Interviewer: The target is a DUF4019 domain-containing protein from Gammaproteobacteria.

Target sequence: MQKLFAIVAAAALFGGCDFQSVDIDQPVAVADKFYGALKNGDGKTALAQFSPAFKAKETEWPRLLENMQRTYGPVTSVTLQNSSLASNGEDPCYLLTYAVQRRSLASTETLFLCARANVPPWLISGHSLTRADNHQSIAGGMLPSEIGVHVP

Starting minibinder: MSRELTKEDVLELFEDIIEALEDKVNNNASSFNLAVLFDFRISKDRIKKAFEEGDEEKAVEEVLKVIEDHKDSDDEVAEFLKELLKKINK

Here is the predicted structure of the unmutated complex.
Amino acid sequence: MQKLFAIVAAAALFGGCDFQSVDIDQPVAVADKFYGALKNGDGKTALAQFSPAFKAKETEWPRLLENMQRTYGPVTSVTLQNSSLASNGEDPCYLLTYAVQRRSLASTETLFLCARANVPPWLISGHSLTRADNHQSIAGGMLPSEIGVHVP
Amino acid sequence: MSRELTKEDVLELFEDIIEALEDKVNNNASSFNLAVLFDFRISKDRIKKAFEEGDEEKAVEEVLKVIEDHKDSDDEVAEFLKELLKKINK
């Protein structure tokens, strides 16, 4: 009797997976393109991964990214540490947390990626960075939590 | 002689503008104010490193970059750039 319940539970797991139509692989691929562009010093491709709304609001973000690269070097490694599914009202979003190494700076960065009406392309709607050496933080766009406003 | 860019004069100006921008962020923590503050902090790090390495030419180059990057700013940033230009053009 108990063996039959285990089989039914396995079948339910297959059915449960179909309710998650949002595929994390797409937002992760966008993040990989973003950080890959930063590894290659391709600021144009990196900025192309941001939503139009982010780019319209965060007019200083291109300079910030350029200044980071000039000062601390290019991205050399990136490790996904956490992911969580979030909702921005009607749009599905993912909050991805990365350990990011630049040549001379380690940071924890988050990307908030959303797709309009759950249809590609996925775009970066929020970006945060916290420096590992001094814990100073910066955030732009739309983020589900405000951990990183440091004014020392 | 007075045309030389001194480490103390430049870094004091950067400390002053960073302090003013920190106050601005404390009163209004908009993403724009944070980005400007962070940019000046990063630029100060780069200029300080150039001075510590004894590379005054690089320090001047980085100061000129800050002026160009923020040339359309207003308020306290614009006043900071005017003071910074005086230190370069003496």
């Amino acid at each position: 009797m108990q063996k039959l319940f285990a089989i039914v539970a396995a079948a339910a797991l297959f059915g449960g997976c179909d309710f998650q139509s949002v595929d994390i692989d797409q937002p992760v691929a966008v993040a990989d393109k973003f950080y890959g562009a930063l590894k290659n010093g391709d600021g144009k491709t990196a900025l192309a991964q941001f939503s139009p709304a982010f780019k319209a609001k965060e007019t200083e973000w291109p300079r910030l990214l350029e200044n980071m690269q000039r000062t601390y070097g290019p991205v050399t490694s990136v490790t996904l540490q956490n992911s969580s599914l979030a909702s921005n009202g009607e749009d599905p979003c993912y909050l991805l947390t990365y350990a990011v190494q630049r040549r001379s700076l380690a940071s924890t960065e988050t990307l908030f990626l959303c797709a309009r009406a759950n249809v590609p392309p996925w775009l970066i709607s929020g970006h945060s960075l916290t420096r590992a050496d001094n814990h100073q933080s910066i955030a732009g766009g739309m983020l589900p939590s405000e951990i990183g406003v440091h004014v020392p | 002689m007075s045309r030389e860019l001194t480490k103390e004069d430049v870094l004091e100006l950067f400390e002053d503008i960073i302090e003013a921008l920190e106050d601005k962020v404390n009163n209004n923590a908009s993403s724009f104010n944070l980005a400007v503050l962070f940019d000046f902090r990063i630029s100060k790090d780069r200029i300080k490193k150039a001075f510590e390495e004894g590379d005054e030419e690089k320090a001047v180059e980085e100061v000129l970059k800050v002026i160009e990057d923020h040339k359309d700013s207003d308020d306290e940033v614009a006043e900071f750039l005017k003071e910074l230009l005086k230190k370069i053009n003496k």

Designer: Every structure and binding outcome here is a computer prediction, not a laboratory measurement.

Interviewer: In the first trial, can I order binder isoleucine 42 to glutamine with aspartate 69 to tyrosine without losing binding?

Designer: No, predicted binding drops sharply, leaving no reliable pose. Ile42, on the binder's second helix, rests against target Asn67, Met68, Thr71 and Tyr72, while Asp69, on its third, meets target Arg63. Either mutation could be responsible. The start remains the incumbent, our best so far.

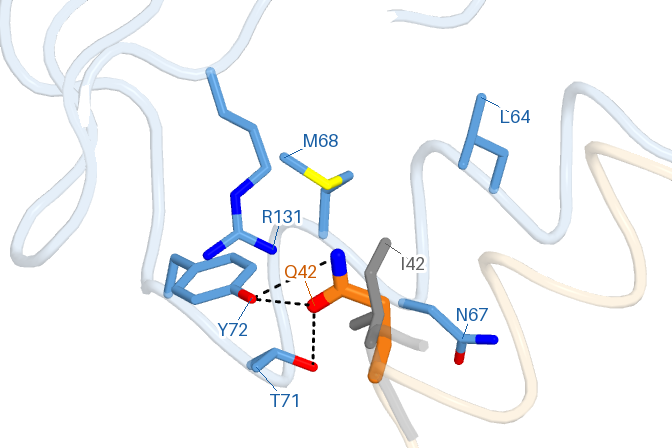
Isoleucine 42 to glutamine near target Met68 and Tyr72, with the old side chain gray, the new orange and target residues blue. These views use one predicted model apiece and draw its polar contacts as dashes; the discussion ignores those that don't recur across predictions.

Interviewer: Do valine 25 to isoleucine, isoleucine 42 to phenylalanine and aspartate 45 to arginine make a better binder?

Designer: No, a far worse one in prediction, without a dependable pose. Asp45 pairs with target Arg131, so arginine may turn attraction into repulsion. Phenylalanine may also crowd its site.

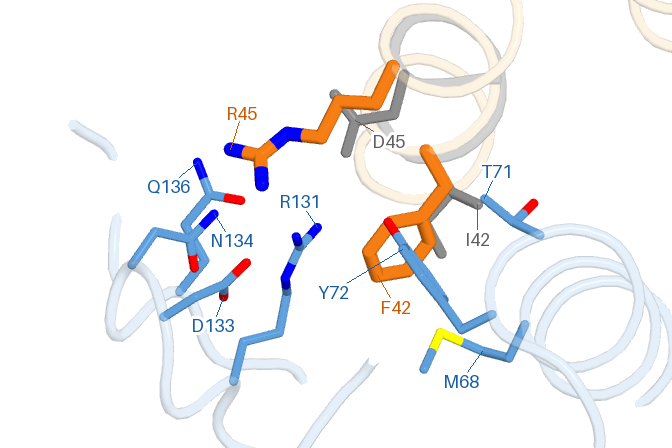
Isoleucine 42 to phenylalanine and aspartate 45 to arginine, overlaid on the incumbent's pose near target Tyr72 and Arg131.

Interviewer: Verdict on phenylalanine 32 to lysine, arginine 46 to valine and serine 73 to phenylalanine?

Designer: Strongly detrimental, as modelled, with uncertain placement. In the incumbent, Phe32 touches target Glu60, Arg46 hydrogen-bonds to target Thr71, and loop residue Ser73 has no steady partner. I can't separate their effects.

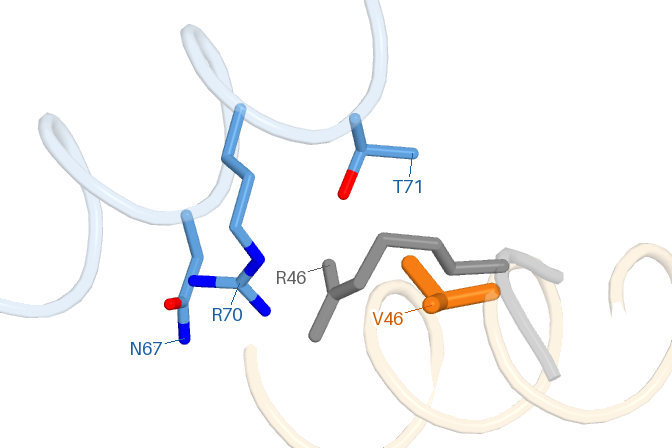
Arginine 46 to valine near target Arg70 and Thr71.

Interviewer: Would isoleucine 42 to valine with glutamate 62 to tyrosine hurt binding?

Designer: Yes, it's predicted to hurt badly, and no convincing complex emerges. Valine is one carbon shorter, and tyrosine cannot reproduce Glu62's salt bridge with target Arg70.

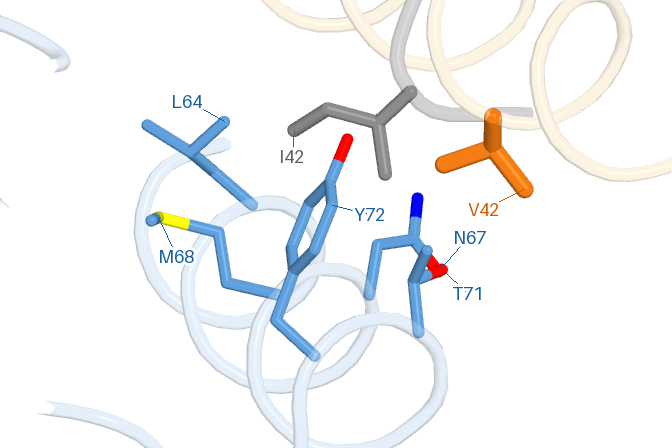
Isoleucine 42 to valine near target Met68 and Tyr72.

Interviewer: What verdict would you give arginine 41 to threonine, aspartate 69 to glutamate and histidine 70 to glutamine?

Designer: Unfavourable; predicted binding falls. Thr41 adds a hydrogen bond to target Gln136, and Glu69 forms salt bridges with target Arg63 and Arg70. However, binder Leu34 loses target Ile138, and binder Asp39 loses Arg63, perhaps outweighing those gains.

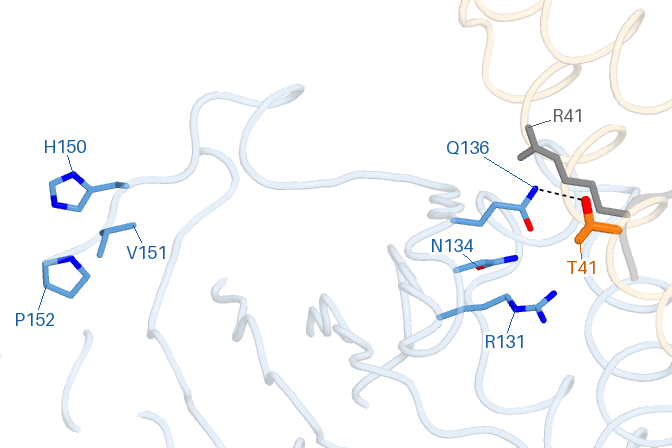
Arginine 41 to threonine near target Gln136.

Interviewer: Which direction does binding move with glutamate 22 to arginine and aspartate 45 to tyrosine?

Designer: Steeply downward in prediction, with no settled pose. Glu22 has no steady contact, so I suspect the loss of Asp45's charge, which complements target Arg131.

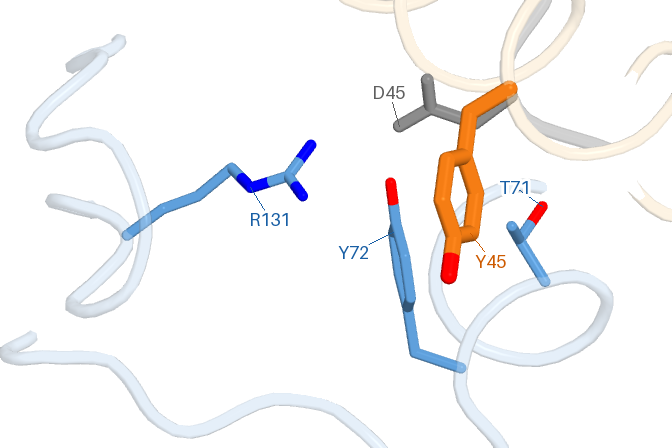
Aspartate 45 to tyrosine, overlaid on the incumbent's pose near target Tyr72 and Arg131.

Interviewer: Can I safely order alanine 29 to methionine, phenylalanine 32 to methionine and leucine 34 to arginine?

Designer: No, expect weaker binding. Leu34 lies against target Ile138 and Val149, a greasy surface that probably suits arginine poorly. Arg34 only grazes Ile138, Met32 only grazes target Glu60, and Met29 finds no steady partner.

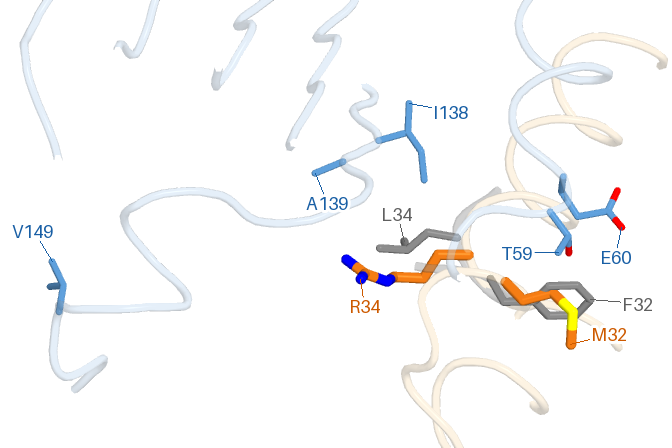
Leucine 34 to arginine and phenylalanine 32 to methionine near target Ile138 and Glu60.

Interviewer: Do phenylalanine 38 to methionine, aspartate 45 to glutamate and arginine 46 to tryptophan improve the binder?

Designer: No, it's modelled as much worse, and its placement is unreliable. Phe38's ring covers the target strand from Gln136 to Ile138. Losing it could matter, as could tryptophan's bulk beside target Thr71. Glutamate preserves the charge.

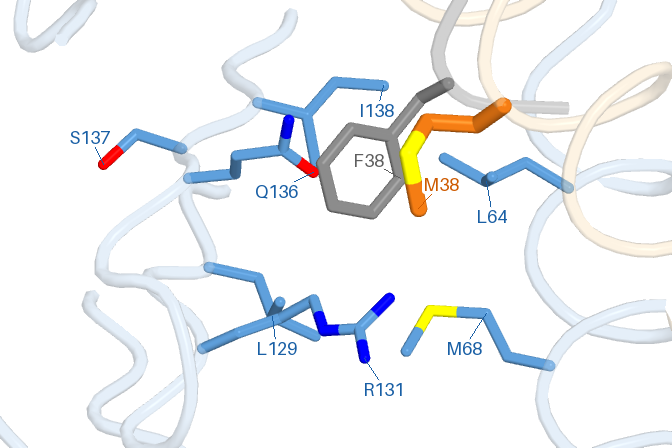
Phenylalanine 38 to methionine near target Gln136, Ser137 and Ile138.

Interviewer: Verdict on glutamate 22 to aspartate, arginine 41 to glutamate and lysine 65 to leucine?

Designer: Detrimental, by prediction. Glu41 gains a hydrogen bond to target Gln136, and Asp22 brushes target Pro152. Leu65 removes a positive charge beside target Arg70 but also gives up that contact, a possible cost.

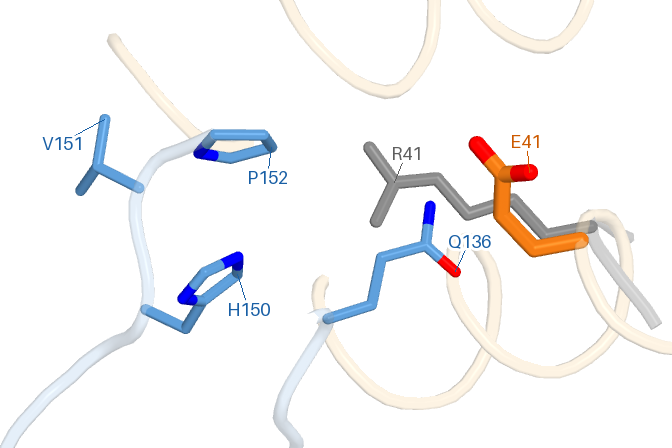
Arginine 41 to glutamate near target Gln136.

Interviewer: Would phenylalanine 32 to histidine, isoleucine 42 to valine and glutamate 62 to glutamine hurt?

Designer: Yes, severely, says the prediction, which finds no trustworthy pose. Again Val42 accompanies loss of the charge facing target Arg70, so their effects stay entangled.

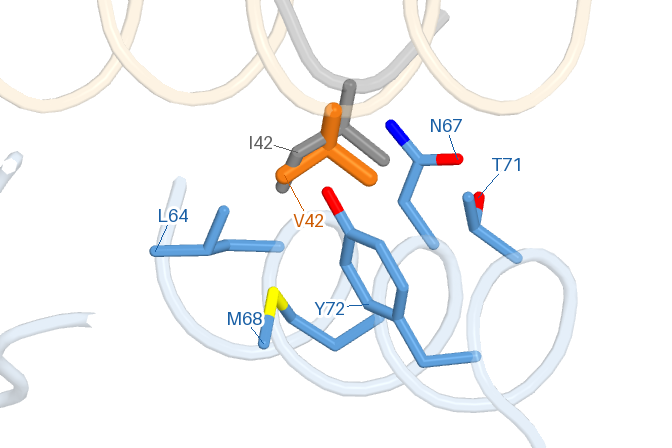
Isoleucine 42 to valine near target Asn67, Met68 and Thr71.

Interviewer: What's your verdict on serine 31 to asparagine, phenylalanine 38 to methionine and arginine 41 to asparagine?

Designer: Unfavourable; computed binding declines. Asn31 keeps the hydrogen bond to target Glu58, Asn41 still meets target Gln136, and Met38 extends to target Leu64, Leu129 and Arg131. Binder Asp39 loses target Arg63, but the contacts don't clearly explain the decline.

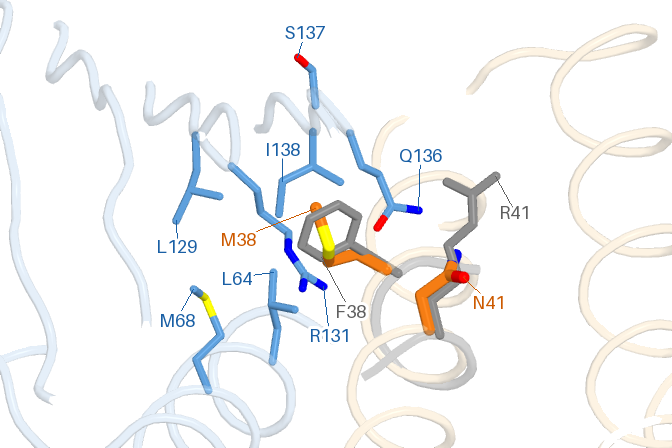
Phenylalanine 38 to methionine and arginine 41 to asparagine near target Leu129 and Gln136.

Interviewer: Which way does binding go with phenylalanine 38 to leucine, arginine 41 to lysine and isoleucine 42 to valine?

Designer: Far downward in the model, with no credible pose. Each swap looks conservative, but shrinking neighbouring side chains together may leave the interface's centre underfilled.

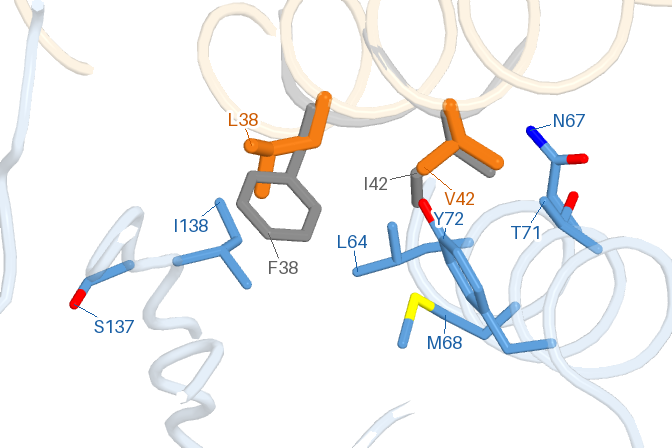
Phenylalanine 38 to leucine and isoleucine 42 to valine, overlaid on the incumbent's pose near target Met68 and Ile138.

Interviewer: Can I order glutamate 22 to tryptophan, leucine 34 to tyrosine and arginine 46 to glutamine without worry?

Designer: No, predicted binding plunges and the pose is uncertain. Tyrosine may fit poorly where Leu34 meets target Ile138 and Val149, though the other mutations could contribute.

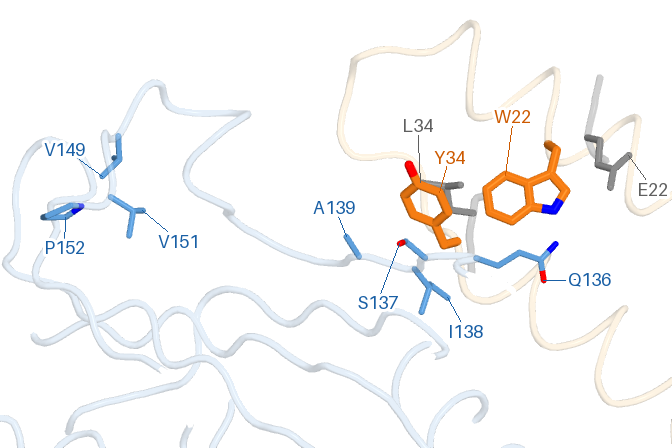
Leucine 34 to tyrosine and glutamate 22 to tryptophan near target Ile138, Val149 and Pro152.

Interviewer: Do aspartate 45 to glutamate and lysine 65 to isoleucine make a better binder?

Designer: Yes, predicted binding improves, making this the incumbent. Glu45 keeps the salt bridge to target Arg131 and the hydrogen bond to target Tyr72, and its longer chain now leans on that tyrosine. Ile65 retains contact with target Arg70 without lysine's repelling charge. Both plausibly help, although binder Ile42 loses target Met68.

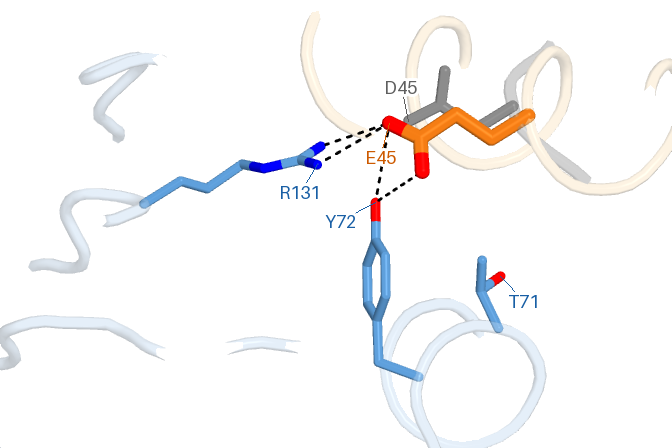
Aspartate 45 to glutamate near target Tyr72 and Arg131.

Interviewer: Verdict on phenylalanine 32 to lysine, alanine 35 to threonine and arginine 46 to leucine?

Designer: Beneficial in prediction, so all three carry forward. Ala35 only skimmed the target, whereas Thr35 nestles against its Glu60, Trp61 and Leu64. Leu46 gives up hydrogen bonds but keeps touching target Arg70 and Thr71, probably easing charge repulsion. Lys32 only brushes Glu60, and binder Ile42 regains target Met68.

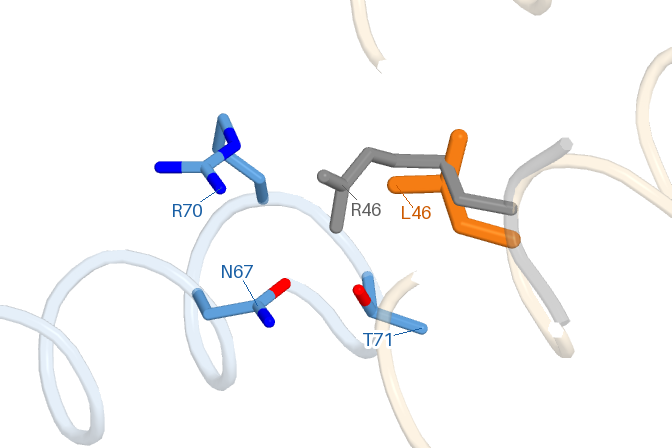
Arginine 46 to leucine near target Arg70 and Thr71.

Interviewer: Would isoleucine 42 to valine, leucine 46 to glycine and lysine 49 to arginine hurt?

Designer: No, they're predicted to help, giving a new incumbent. Lys49 had no steady partner, but Arg49 lies against target Tyr72 and hydrogen-bonds to target Ser104 and the backbone of Thr71. That may offset Gly46's reduced contact. Val42 keeps isoleucine's partners, so valine can fit in this setting despite the earlier losses.

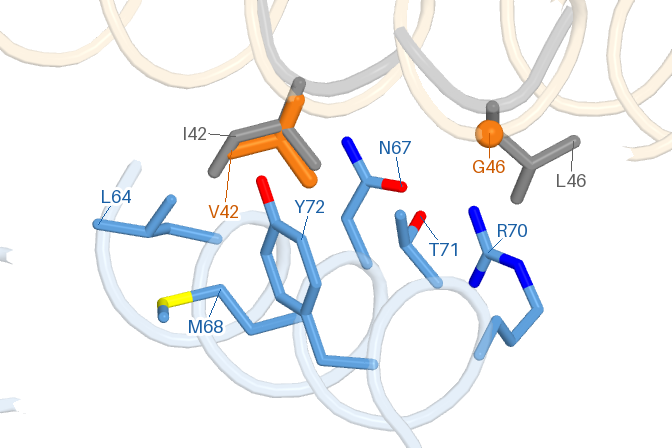
Isoleucine 42 to valine and leucine 46 to glycine near target Met68, Thr71 and Tyr72.

Interviewer: What verdict would you give aspartate 39 to methionine, serine 43 to tryptophan and histidine 70 to tryptophan?

Designer: Unfavourable; modelled binding goes down. Met39 and Trp43 lose side-chain hydrogen bonds to target Asn67, while Trp70 still touches target Arg63. Binder Phe38, Ile65 and Asp69 also lose contacts, suggesting that the bulk disturbs the fit.

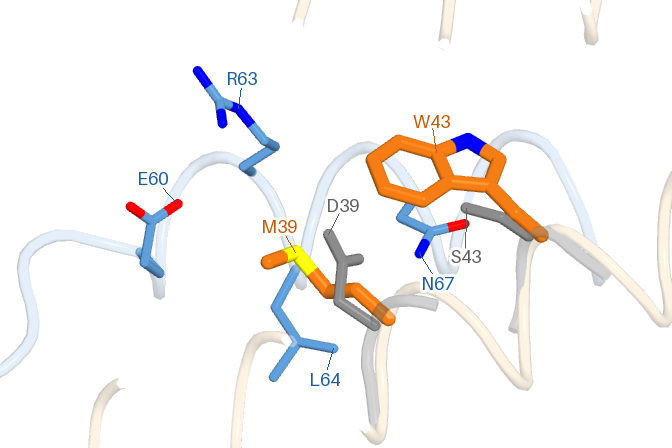
Aspartate 39 to methionine and serine 43 to tryptophan near target Arg63 and Asn67.

Interviewer: Where does binding move with aspartate 39 to serine, valine 42 to phenylalanine and aspartate 69 to glutamine?

Designer: Sharply downward, as predicted. Ser39 loses the hydrogen bonds to target Asn67, and Gln69 gains one there but forfeits the salt bridge to target Arg63. Phe42 reaches target Leu64 while binder Phe38 loses it and target Arg131, possibly through crowding.

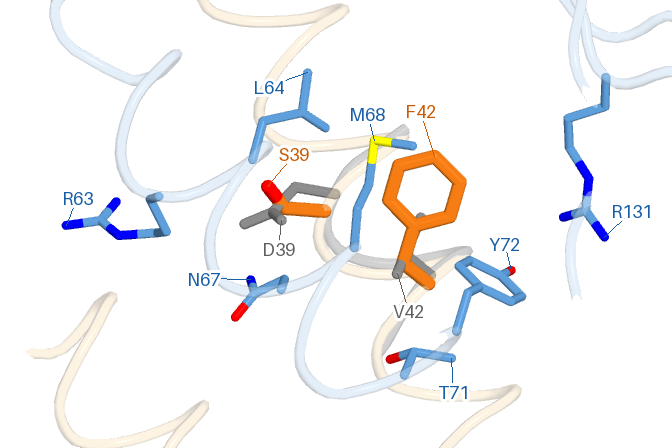
Valine 42 to phenylalanine and aspartate 39 to serine near target Leu64 and Asn67.

Interviewer: Which design comes out best?

Designer: The incumbent from trial 16, predicted to bind far better than the start, with a confidently modelled interface. It carries Lys32, Thr35, Val42, Glu45, Gly46, Arg49 and Ile65.

Final sequence: MSRELTKEDVLELFEDIIEALEDKVNNNASSKNLTVLFDFRVSKEGIKRAFEEGDEEKAVEEVLIVIEDHKDSDDEVAEFLKELLKKINK

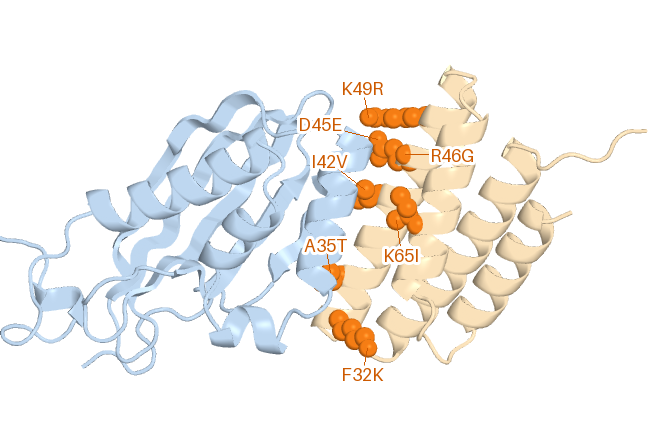
The final complex, with the target pale blue, the binder pale orange and side chains differing from the start as orange spheres.

Interviewer: What does this target want from a binder?

Designer: The predictions favor a snug second helix: Thr35 against target Trp61 and Leu64, Phe38 over target Ile138, and a compact branched side chain at 42 against target Met68 and Tyr72. Around these, binder Asp39 and Ser43 hydrogen-bond to target Asn67, and binder Arg49 reaches target Thr71 and Ser104. Acids at binder positions 45, 62 and 69 complement target Arg131, Arg70 and Arg63 respectively, while uncharged residues at 46 and 65 appear to suit the area near Arg70.

The predictions disfavor removing those acids, replacing binder Leu34 with arginine or tyrosine, and putting large rings at 42 or 43. Because mutations always came in groups, each preference is an inference.